Q: The target is an Oscillospiraceae bacterium's RNA polymerase sigma-70 region 4 domain-containing protein: MDKQEQKKQYLSAYLLQEAKIERLKRMIDKNPANEKLYKEYIEKSQKIRTEIEEKISAVDDELLSELLFQKYVFGHTLEQVGYIINYSKRQTERLHRKALEKLIL

The starting antibody Fv, numbered sequentially along each chain, is: VH: QVQLQQSGPELVKPGASVKMSCKASGYTFTDYDIGWVKQRTGQGLEWIGEILTFDGTTYYNEKFKDKATLTADKSSNTAYMQLSSLTSEDSAVYFCARSLTITLDFLAYWGQGTTVTVSS VL: DIELTQSPASLSASVGETVTITCRASGNVNSWLAWYQQKQGKSPQLLVYKASNLADGVPSRFSGSGSGTQYSLKINSLQPEDFGSYYCQHNYDSDDFTFGGGTKLEIK

Modelled complex:
């Protein structure tokens, strides 16, 4: 797996952690006796999201950092990101490659 | 200071290929894109394509995608353009240029140009 | 493909005059438009990027404006060194970069 695919895989964990947190909240409602355990899992998932946000924020270019937030934290397609940052689809794809290059895991 | 030094003039026969170079200095080569531009005598500018030097990804003007091949050598800070199946229409000055910033690929720093003359 | 149409193709003016060159795009380029100056026998030089930003070292008598499909380069109080050719260029789409046909600015 090349470096860009590894970085995409890392960043894609953000929305998976969001889904996990929502599931765990519902499990607390269904089984209050396990609340302490489920809260520990929620805290671990929140820590993972925070780490991902920090890695994106550390990208030393404001536009490239914003692109990564829009795609991986807010779940937009690259076409949707292009509308948000006012670039064509092809330019957004080029910028995505540059953003992944600048991301340090 | 940013400098792009292009290889010398080429006199070639129709049907041949030519490969020209663009040696960069004064900046981190892999951070910026290199674009290529054609200009025939007395004519305007035509964009050929650009290369992302960090991984060799290329974008071509459709008109040139079967004519030009862009490459980059990170170890020598040099970008290359090869032109194939040359005809008299390929006689021109060819410029390389570096992008303005790491994101903005406007052509900010230009080489001096390489003249290609295709003669039978 | 987005094509750029420059007008006029040529222009004669005197030192001290103000001139405007226009660039019309066949589709919206969202201000992803640059202006270049080329003096005879020399490489092009970037004057304006992203429609209205002056490149480093460009005199303030140059200004760019426009949005969407209509863009202009204005040169106030022409100087002898301003005569030459001017090109607009868009980079809105990475495989559809297009230069305008050029405007030759000559001494009257």
């Amino acid at each position: 797996m090349d470096k860009q695919e590894q970085k995409k895989q890392y960043l894609s964990a953000y929305l998976l952690q969001e889904a996990k947190i929502e599931r765990l909240k519902r499990m607390i409602d269904k089984n209050p006796a396990n609340e302490k355990l489920y809260k520990e899992y929620i805290e671990k998932s929140q820590k993972i999201r925070t780490e991902i946000e920090e890695k994106i924020s550390a990208v030393d270019d404001e536009l490239l950092s914003e692109l990564l937030f829009q795609k991986y934290v807010f779940g937009h397609t690259l076409e949707q990101v292009g509308y948000i940052i006012n670039y064509s689809k092809r330019q957004t794809e080029r910028l995505h490659r540059k953003a992944l290059e600048k991301l340090i895991l | 200071q940013v400098q792009l030094q292009q290889s010398g003039p080429e006199l070639v026969k129709p049907g041949a290929s030519v490969k020209m170079s663009c040696k960069a200095s004064g900046y981190t080569f892999t951070d910026y894109d290199i674009g290529w531009v054609k200009q025939r005598t007395g004519q305007g500018l035509e964009w050929i394509g650009e290369i992302l030097t960090f991984d060799g990804t290329t974008y071509y003007n459709e008109k040139f995608k079967d004519k030009a091949t862009l490459t980059a050598d990170k170890s020598s800070n040099t970008a290359y353009m090869q032109l194939s199946s040359l005809t008299s229409e390929d006689s021109a000055v060819y410029f390389c240029a570096r992008s303005l910033t790491i994101t903005l690929d406007f052509l900010a720093y230009w080489g001096q140009g390489t003249t290609v003359t295709v003669s039978s | 493909d987005i094509e750029l149409t420059q007008s006029p193709a040529s222009l004669s003016a005197s030192v001290g005059e103000t001139v405007t060159i226009t660039c019309r795009a066949s589709g919206n380029v969202n201000s992803w438009l640059a202006w270049y100056q080329q003096k005879q026998g020399k490489s092009p030089q970037l004057l304006v990027y992203k429609a209205s930003n002056l490149a480093d070292g460009v005199p303030s008598r140059f200004s760019g404006s426009g949005s969407g499909t209509q863009y202009s380069l204005k040169i106030n109080s022409l100087q002898p060194e301003d005569f030459g050719s001017y090109y607009c260029q868009h980079n809105y789409d990475s495989d559809d970069f297009t230069f305008g046909g050029g405007t030759k600015l000559e001494i009257k």

Where do they meet?

A: Mainly along a positively charged target helix bearing Arg90, Gln91, Arg94, Arg97, Lys98 and Lys102, and the adjoining Asn86–Ser88 loop. All structures and outcomes here are computed, not measured.

Q: What is the binding consequence of heavy-chain Tyr59Ser with Ile102Met?

A: Greatly reduced predicted binding, with no reliable pose. Serine probably cannot replace Tyr59's packing against target Arg90 and Arg94, though methionine also replaces a contact with target Asp61.

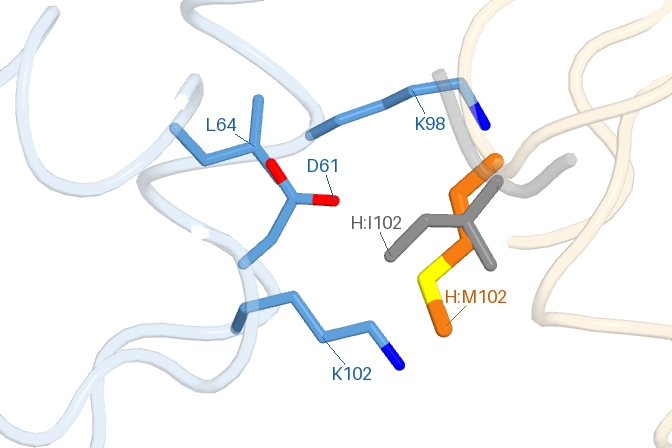
Heavy-chain Ile102Met overlaid on the earlier pose near Asp61 and Lys98, with the old side chain gray, the new orange and target residues blue. These views use one predicted model apiece and draw its polar contacts as dashes; some don't hold up in repeat predictions, and the text doesn't count them.

Q: Which way does binding move with heavy-chain Asp105Asn and light-chain Asp93Tyr?

A: It stays about flat in the prediction. Asn105 loses the salt bridge to target Arg94 but still hydrogen-bonds to Gln91, while Tyr93 keeps only the contact with target Ser88. That salt bridge may be dispensable.

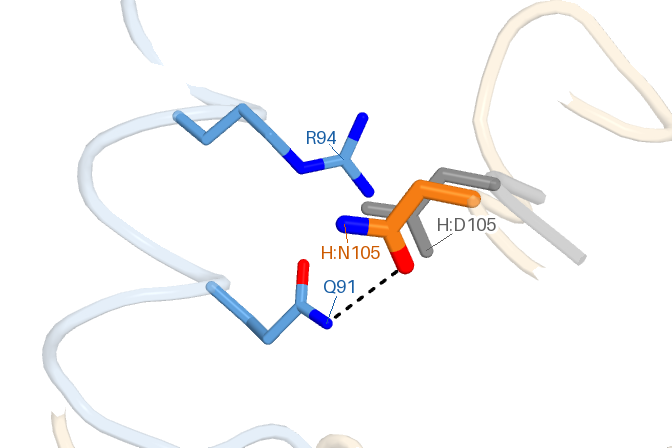
Heavy-chain Asp105Asn beside target Gln91 and Arg94.

Q: How do heavy-chain Phe54Trp and Asp105Ala alter recognition?

A: Predicted recognition worsens sharply, leaving the pose uncertain. Tryptophan may crowd Phe54's place against target Arg97, Lys98 and Glu101, and alanine's side chain cannot hydrogen-bond to target Gln91.

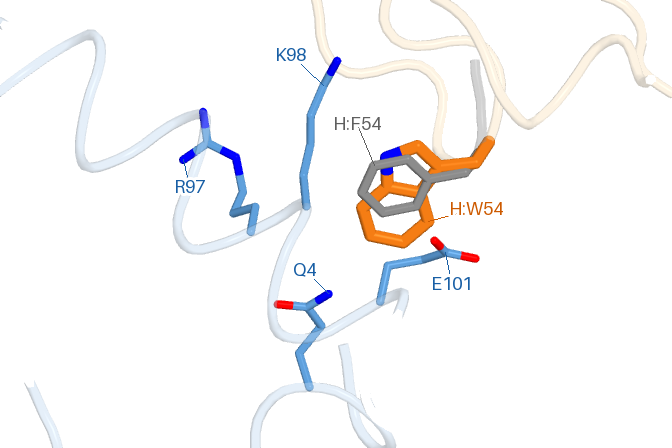
Heavy-chain Phe54Trp near target Arg97, Lys98 and Glu101.

Q: What follows from heavy-chain Asp33Asn with Asp105Glu?

A: Reduced predicted binding, without a dependable pose. Asparagine lacks the charge that pairs Asp33 with target Arg94 and Lys98, and the longer Glu105 may fit poorly beside target Gln91.

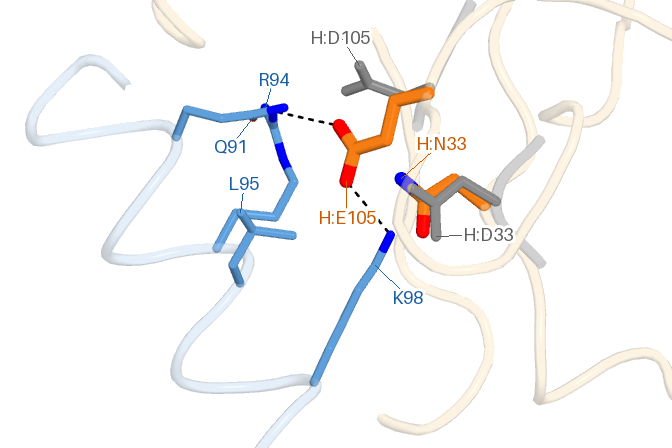
Heavy-chain Asp105Glu and Asp33Asn around target Gln91, Arg94 and Lys98.

Q: Where do heavy-chain Glu50Arg and Leu104Arg take binding?

A: Far downward in the model, with no settled pose. The original residues only graze target Arg94 and Tyr87, respectively, but arginines plausibly repel this positive surface.

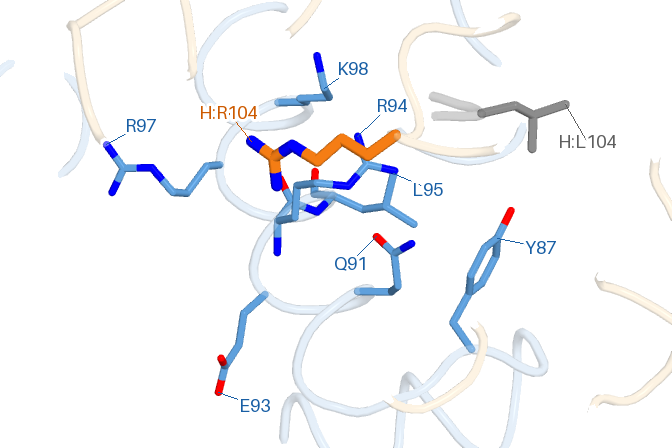
Heavy-chain Leu104Arg overlaid on the earlier pose near target Tyr87 and Arg94.

Q: How does recognition respond to heavy-chain Phe54Tyr with Asp55Leu?

A: It is predicted to worsen, and the pose is unclear. Leucine cannot keep Asp55's salt bridge to target Arg97, and tyrosine's hydroxyl may disturb the neighbouring ring packing.

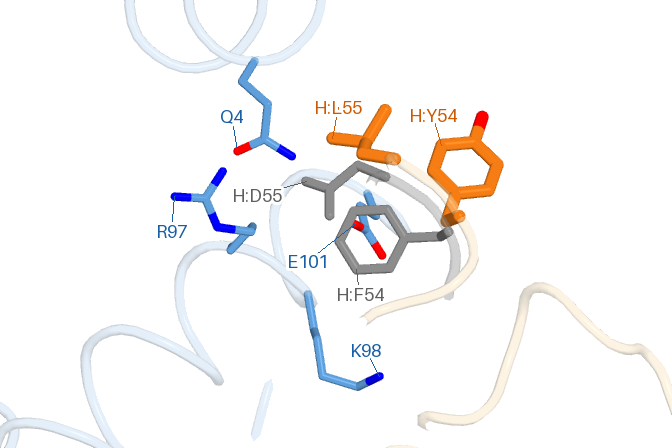
Heavy-chain Phe54Tyr and Asp55Leu near target Arg97 and Glu101.

Q: What is the consequence of light-chain Trp32Phe with Asp96Ser?

A: Enhanced predicted binding, making this design the current lead. Phe32 still rests on target Tyr87 but loses tryptophan's hydrogen bond to the Asn86 backbone. Neither residue at 96 makes steady contact, so the contacts leave the gain unexplained.

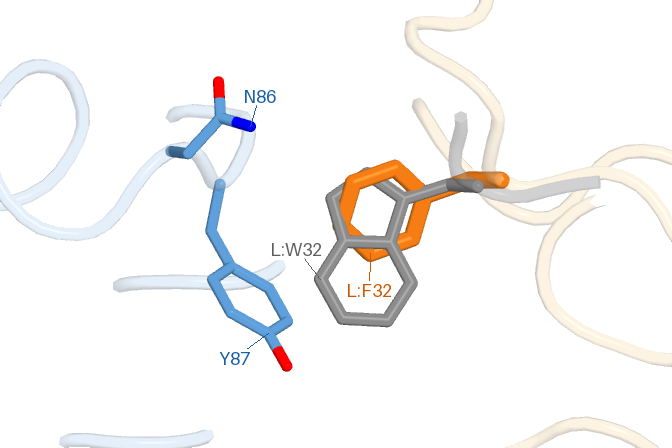
Light-chain Trp32Phe beside target Asn86 and Tyr87.

Q: Which direction does binding take with heavy-chain Leu52Asp and Ile102Met?

A: Steeply downward in the prediction, with no trustworthy pose. Leu52 lies against target Arg94 and Arg97, probably covering their hydrocarbon stems, which aspartate would do poorly. Methionine may also upset packing on target Lys102.

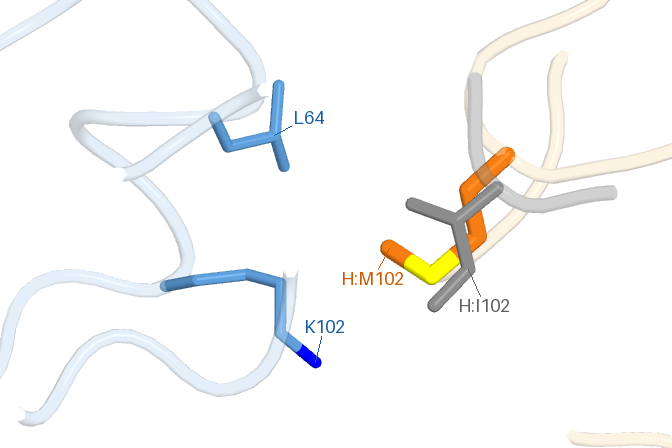
Heavy-chain Ile102Met near target Leu64 and Lys102.

Q: How do heavy-chain Asp105Leu and light-chain Asp93Glu affect recognition?

A: Modelled recognition worsens. Leu105 only brushes target Gln91 and Arg94, losing the hydrogen bond and salt bridge. Position 93 skims target Ser88 either way, so leucine is the likelier cause.

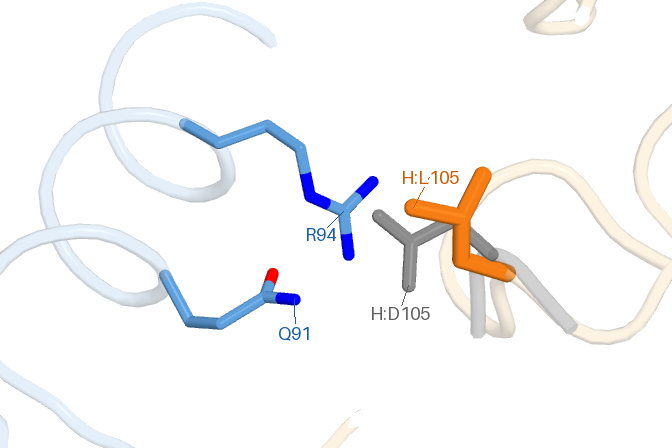
Heavy-chain Asp105Leu beside target Gln91 and Arg94.

Q: What results from light-chain Tyr92Arg with Phe97Tyr?

A: Essentially unaltered predicted binding, so neither is kept. Arg92 trades packing on target Ser88 for a hydrogen bond to the Asn86 backbone, and Tyr97 turns a glancing contact with target Gln91 into a hydrogen bond. Extra bonds need not bring a net gain.

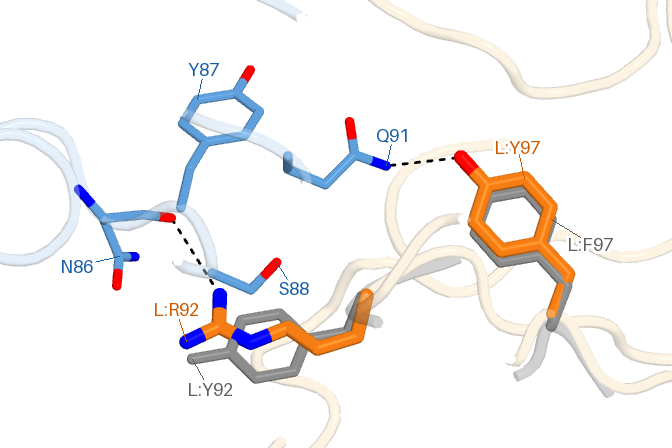
Light-chain Tyr92Arg and Phe97Tyr near target Asn86, Ser88 and Gln91.

Q: Which way does binding go with heavy-chain Asp33Glu and light-chain Tyr92Asn?

A: Upward in the prediction, and both enter the current lead. The longer Glu33 keeps the salt bridges to target Arg94 and Lys98 and now packs against them. Asn92 stays against target Tyr87 and hydrogen-bonds to Ser88's side chain and backbone. Either could be responsible.

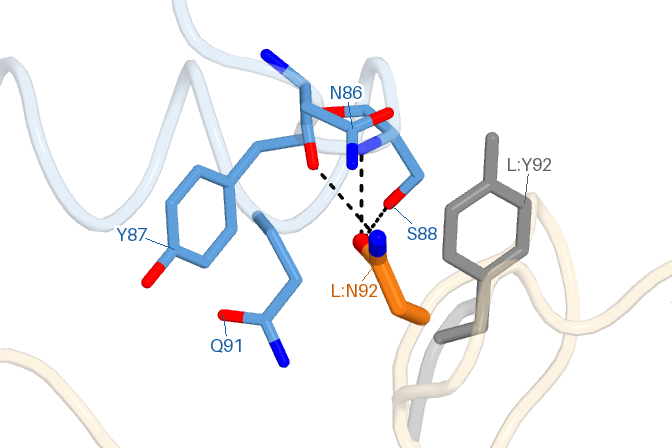
Light-chain Tyr92Asn beside target Tyr87 and Ser88.

Q: How do heavy-chain Phe54Tyr and Thr103Trp change recognition?

A: Predicted recognition deteriorates greatly, and no pose is convincing. Thr103 nestles against target Leu63, Leu64 and Leu95, where tryptophan is probably too bulky. Tyr54 may contribute too.

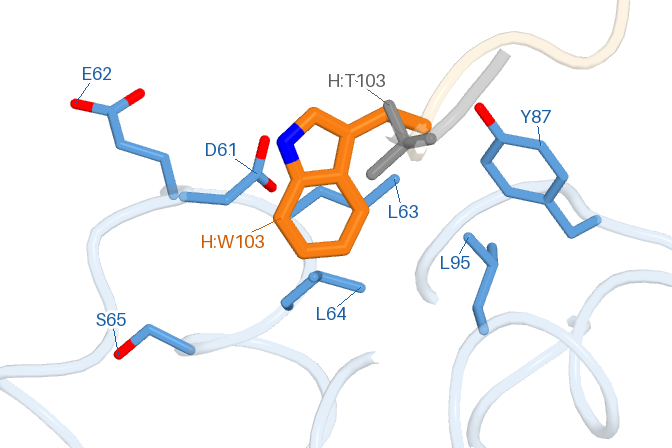
Heavy-chain Thr103Trp overlaid on the earlier pose near target Leu63, Leu64 and Leu95.

Q: What is the effect of heavy-chain Phe54Asn with light-chain Asp95Tyr?

A: Reduced predicted binding. Asn54 hydrogen-bonds to target Glu101 but gives up the ring's packing on Arg97 and Lys98, and Tyr95 loses a backbone hydrogen bond to target Arg90. Heavy-chain Glu50 gains a salt bridge to that arginine, but heavy-chain Asp55 now sits near the like-charged target Glu101.

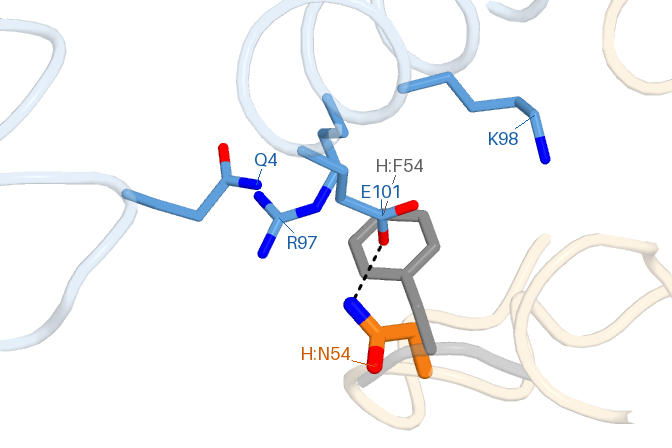
Heavy-chain Phe54Asn near target Arg97, Lys98 and Glu101.

Q: Where does binding move with heavy-chain Leu52Phe and light-chain Phe32Tyr?

A: Far downward in the model, with the pose unresolved. A rigid ring may not fit leucine's place against target Arg94 and Arg97, though the added hydroxyl near target Tyr87 could also matter.

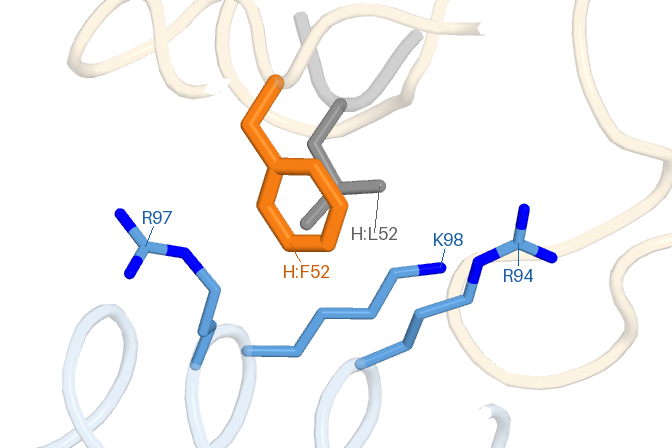
Heavy-chain Leu52Phe near target Arg94, Arg97 and Lys98.

Q: How does recognition fare with heavy-chain Asp55Ser and Asp105Tyr?

A: It is predicted to worsen greatly, with no credible pose. The charges pairing with target Arg97 and Arg94 both disappear, and tyrosine may crowd target Gln91.

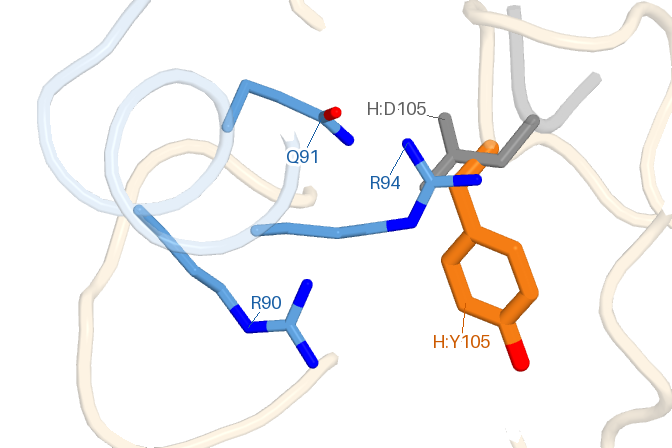
Heavy-chain Asp105Tyr near target Gln91 and Arg94.

Q: What comes of heavy-chain Asp31Gly with Thr103Leu?

A: Much weaker predicted binding, without a secure pose. Glycine cannot form Asp31's salt bridge to target Lys102. Leucine suits the target's leucines chemically but may be too large for threonine's place.

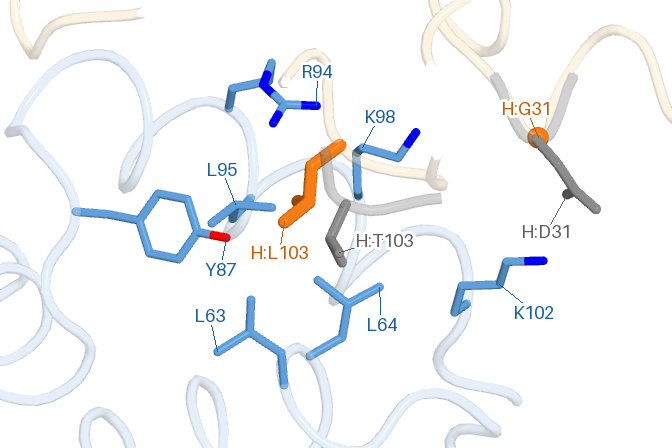
Heavy-chain Thr103Leu and Asp31Gly overlaid on the earlier pose near target Leu64, Leu95 and Lys102.

Q: Which way do heavy-chain Ile102Tyr and light-chain Phe97Tyr move binding?

A: Upward in the prediction, and both join the current lead. Tyr102 extends isoleucine's packing on target Lys102 to Leu64 and Lys98, adding a hydrogen bond to Lys98's backbone. Tyr97 adds hydrogen bonds to target Arg90 and Gln91. Together these apparently outweigh losses that include heavy-chain Asp31's salt bridge.

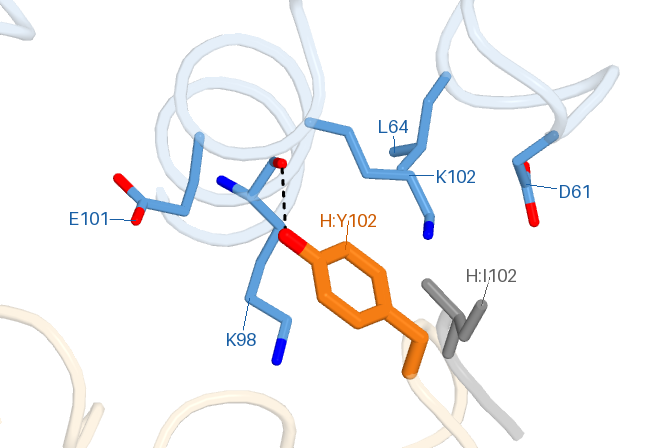
Heavy-chain Ile102Tyr among target Leu64, Lys98 and Lys102.

Q: How do heavy-chain Leu52Ser and Tyr102Ile alter recognition?

A: Modelled recognition worsens sharply, leaving no reliable pose. Isoleucine surrenders tyrosine's added contacts but was tolerated earlier, so suspicion falls more on serine, which offers little packing against target Arg94, Arg97 and Lys98.

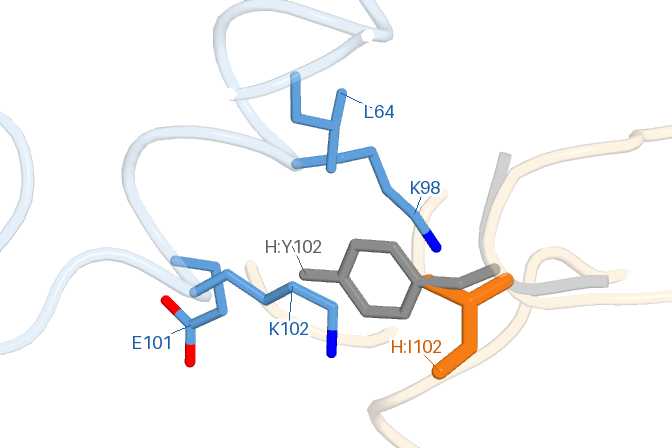
Heavy-chain Tyr102Ile overlaid on the earlier pose near target Leu64, Lys98 and Lys102.

Q: Which design is best overall?

A: The one carrying heavy-chain Asp33Glu and Ile102Tyr with light-chain Trp32Phe, Tyr92Asn, Asp96Ser and Phe97Tyr. Its predicted binding is far better than at the start, with moderate confidence in the interface.

Its sequence is: VH: QVQLQQSGPELVKPGASVKMSCKASGYTFTDYEIGWVKQRTGQGLEWIGEILTFDGTTYYNEKFKDKATLTADKSSNTAYMQLSSLTSEDSAVYFCARSLTYTLDFLAYWGQGTTVTVSS VL: DIELTQSPASLSASVGETVTITCRASGNVNSFLAWYQQKQGKSPQLLVYKASNLADGVPSRFSGSGSGTQYSLKINSLQPEDFGSYYCQHNNDSDSYTFGGGTKLEIK

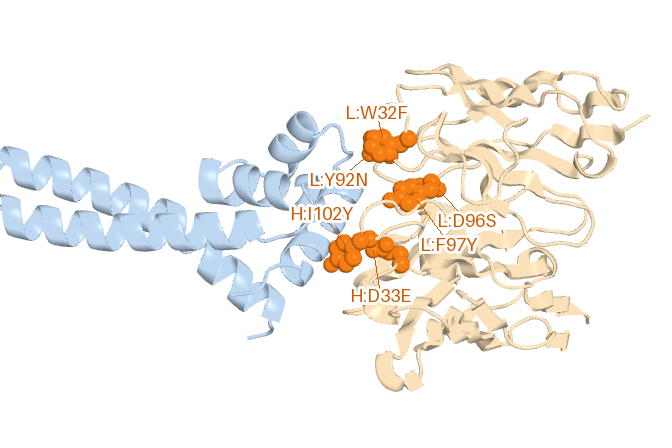
The final complex, with the target pale blue, the binder pale orange and side chains that differ from the start as orange spheres.

Q: What does this target want from a binder?

A: The predictions favor pairing the target's positive charges while covering their hydrocarbon stems. Heavy-chain Glu33 and Asp55 supply acids for target Arg94, Lys98 and Arg97, while heavy-chain Leu52, Phe54, Tyr59 and Tyr102 supply packing. Heavy-chain 103 suits a small threonine by the target's leucines, and 105 a short polar side chain that reaches target Gln91.

On the light chain, the favored combination has Phe32 against target Tyr87, Asn92 hydrogen-bonding to the target loop, and Tyr97 reaching target Arg90 and Gln91.

The predictions argue against adding heavy-chain arginines near the helix, removing the acids at heavy-chain 33 and 55, replacing Leu52 or Phe54, or enlarging 103 and 105. Because mutations came in pairs, each single-position preference remains an inference.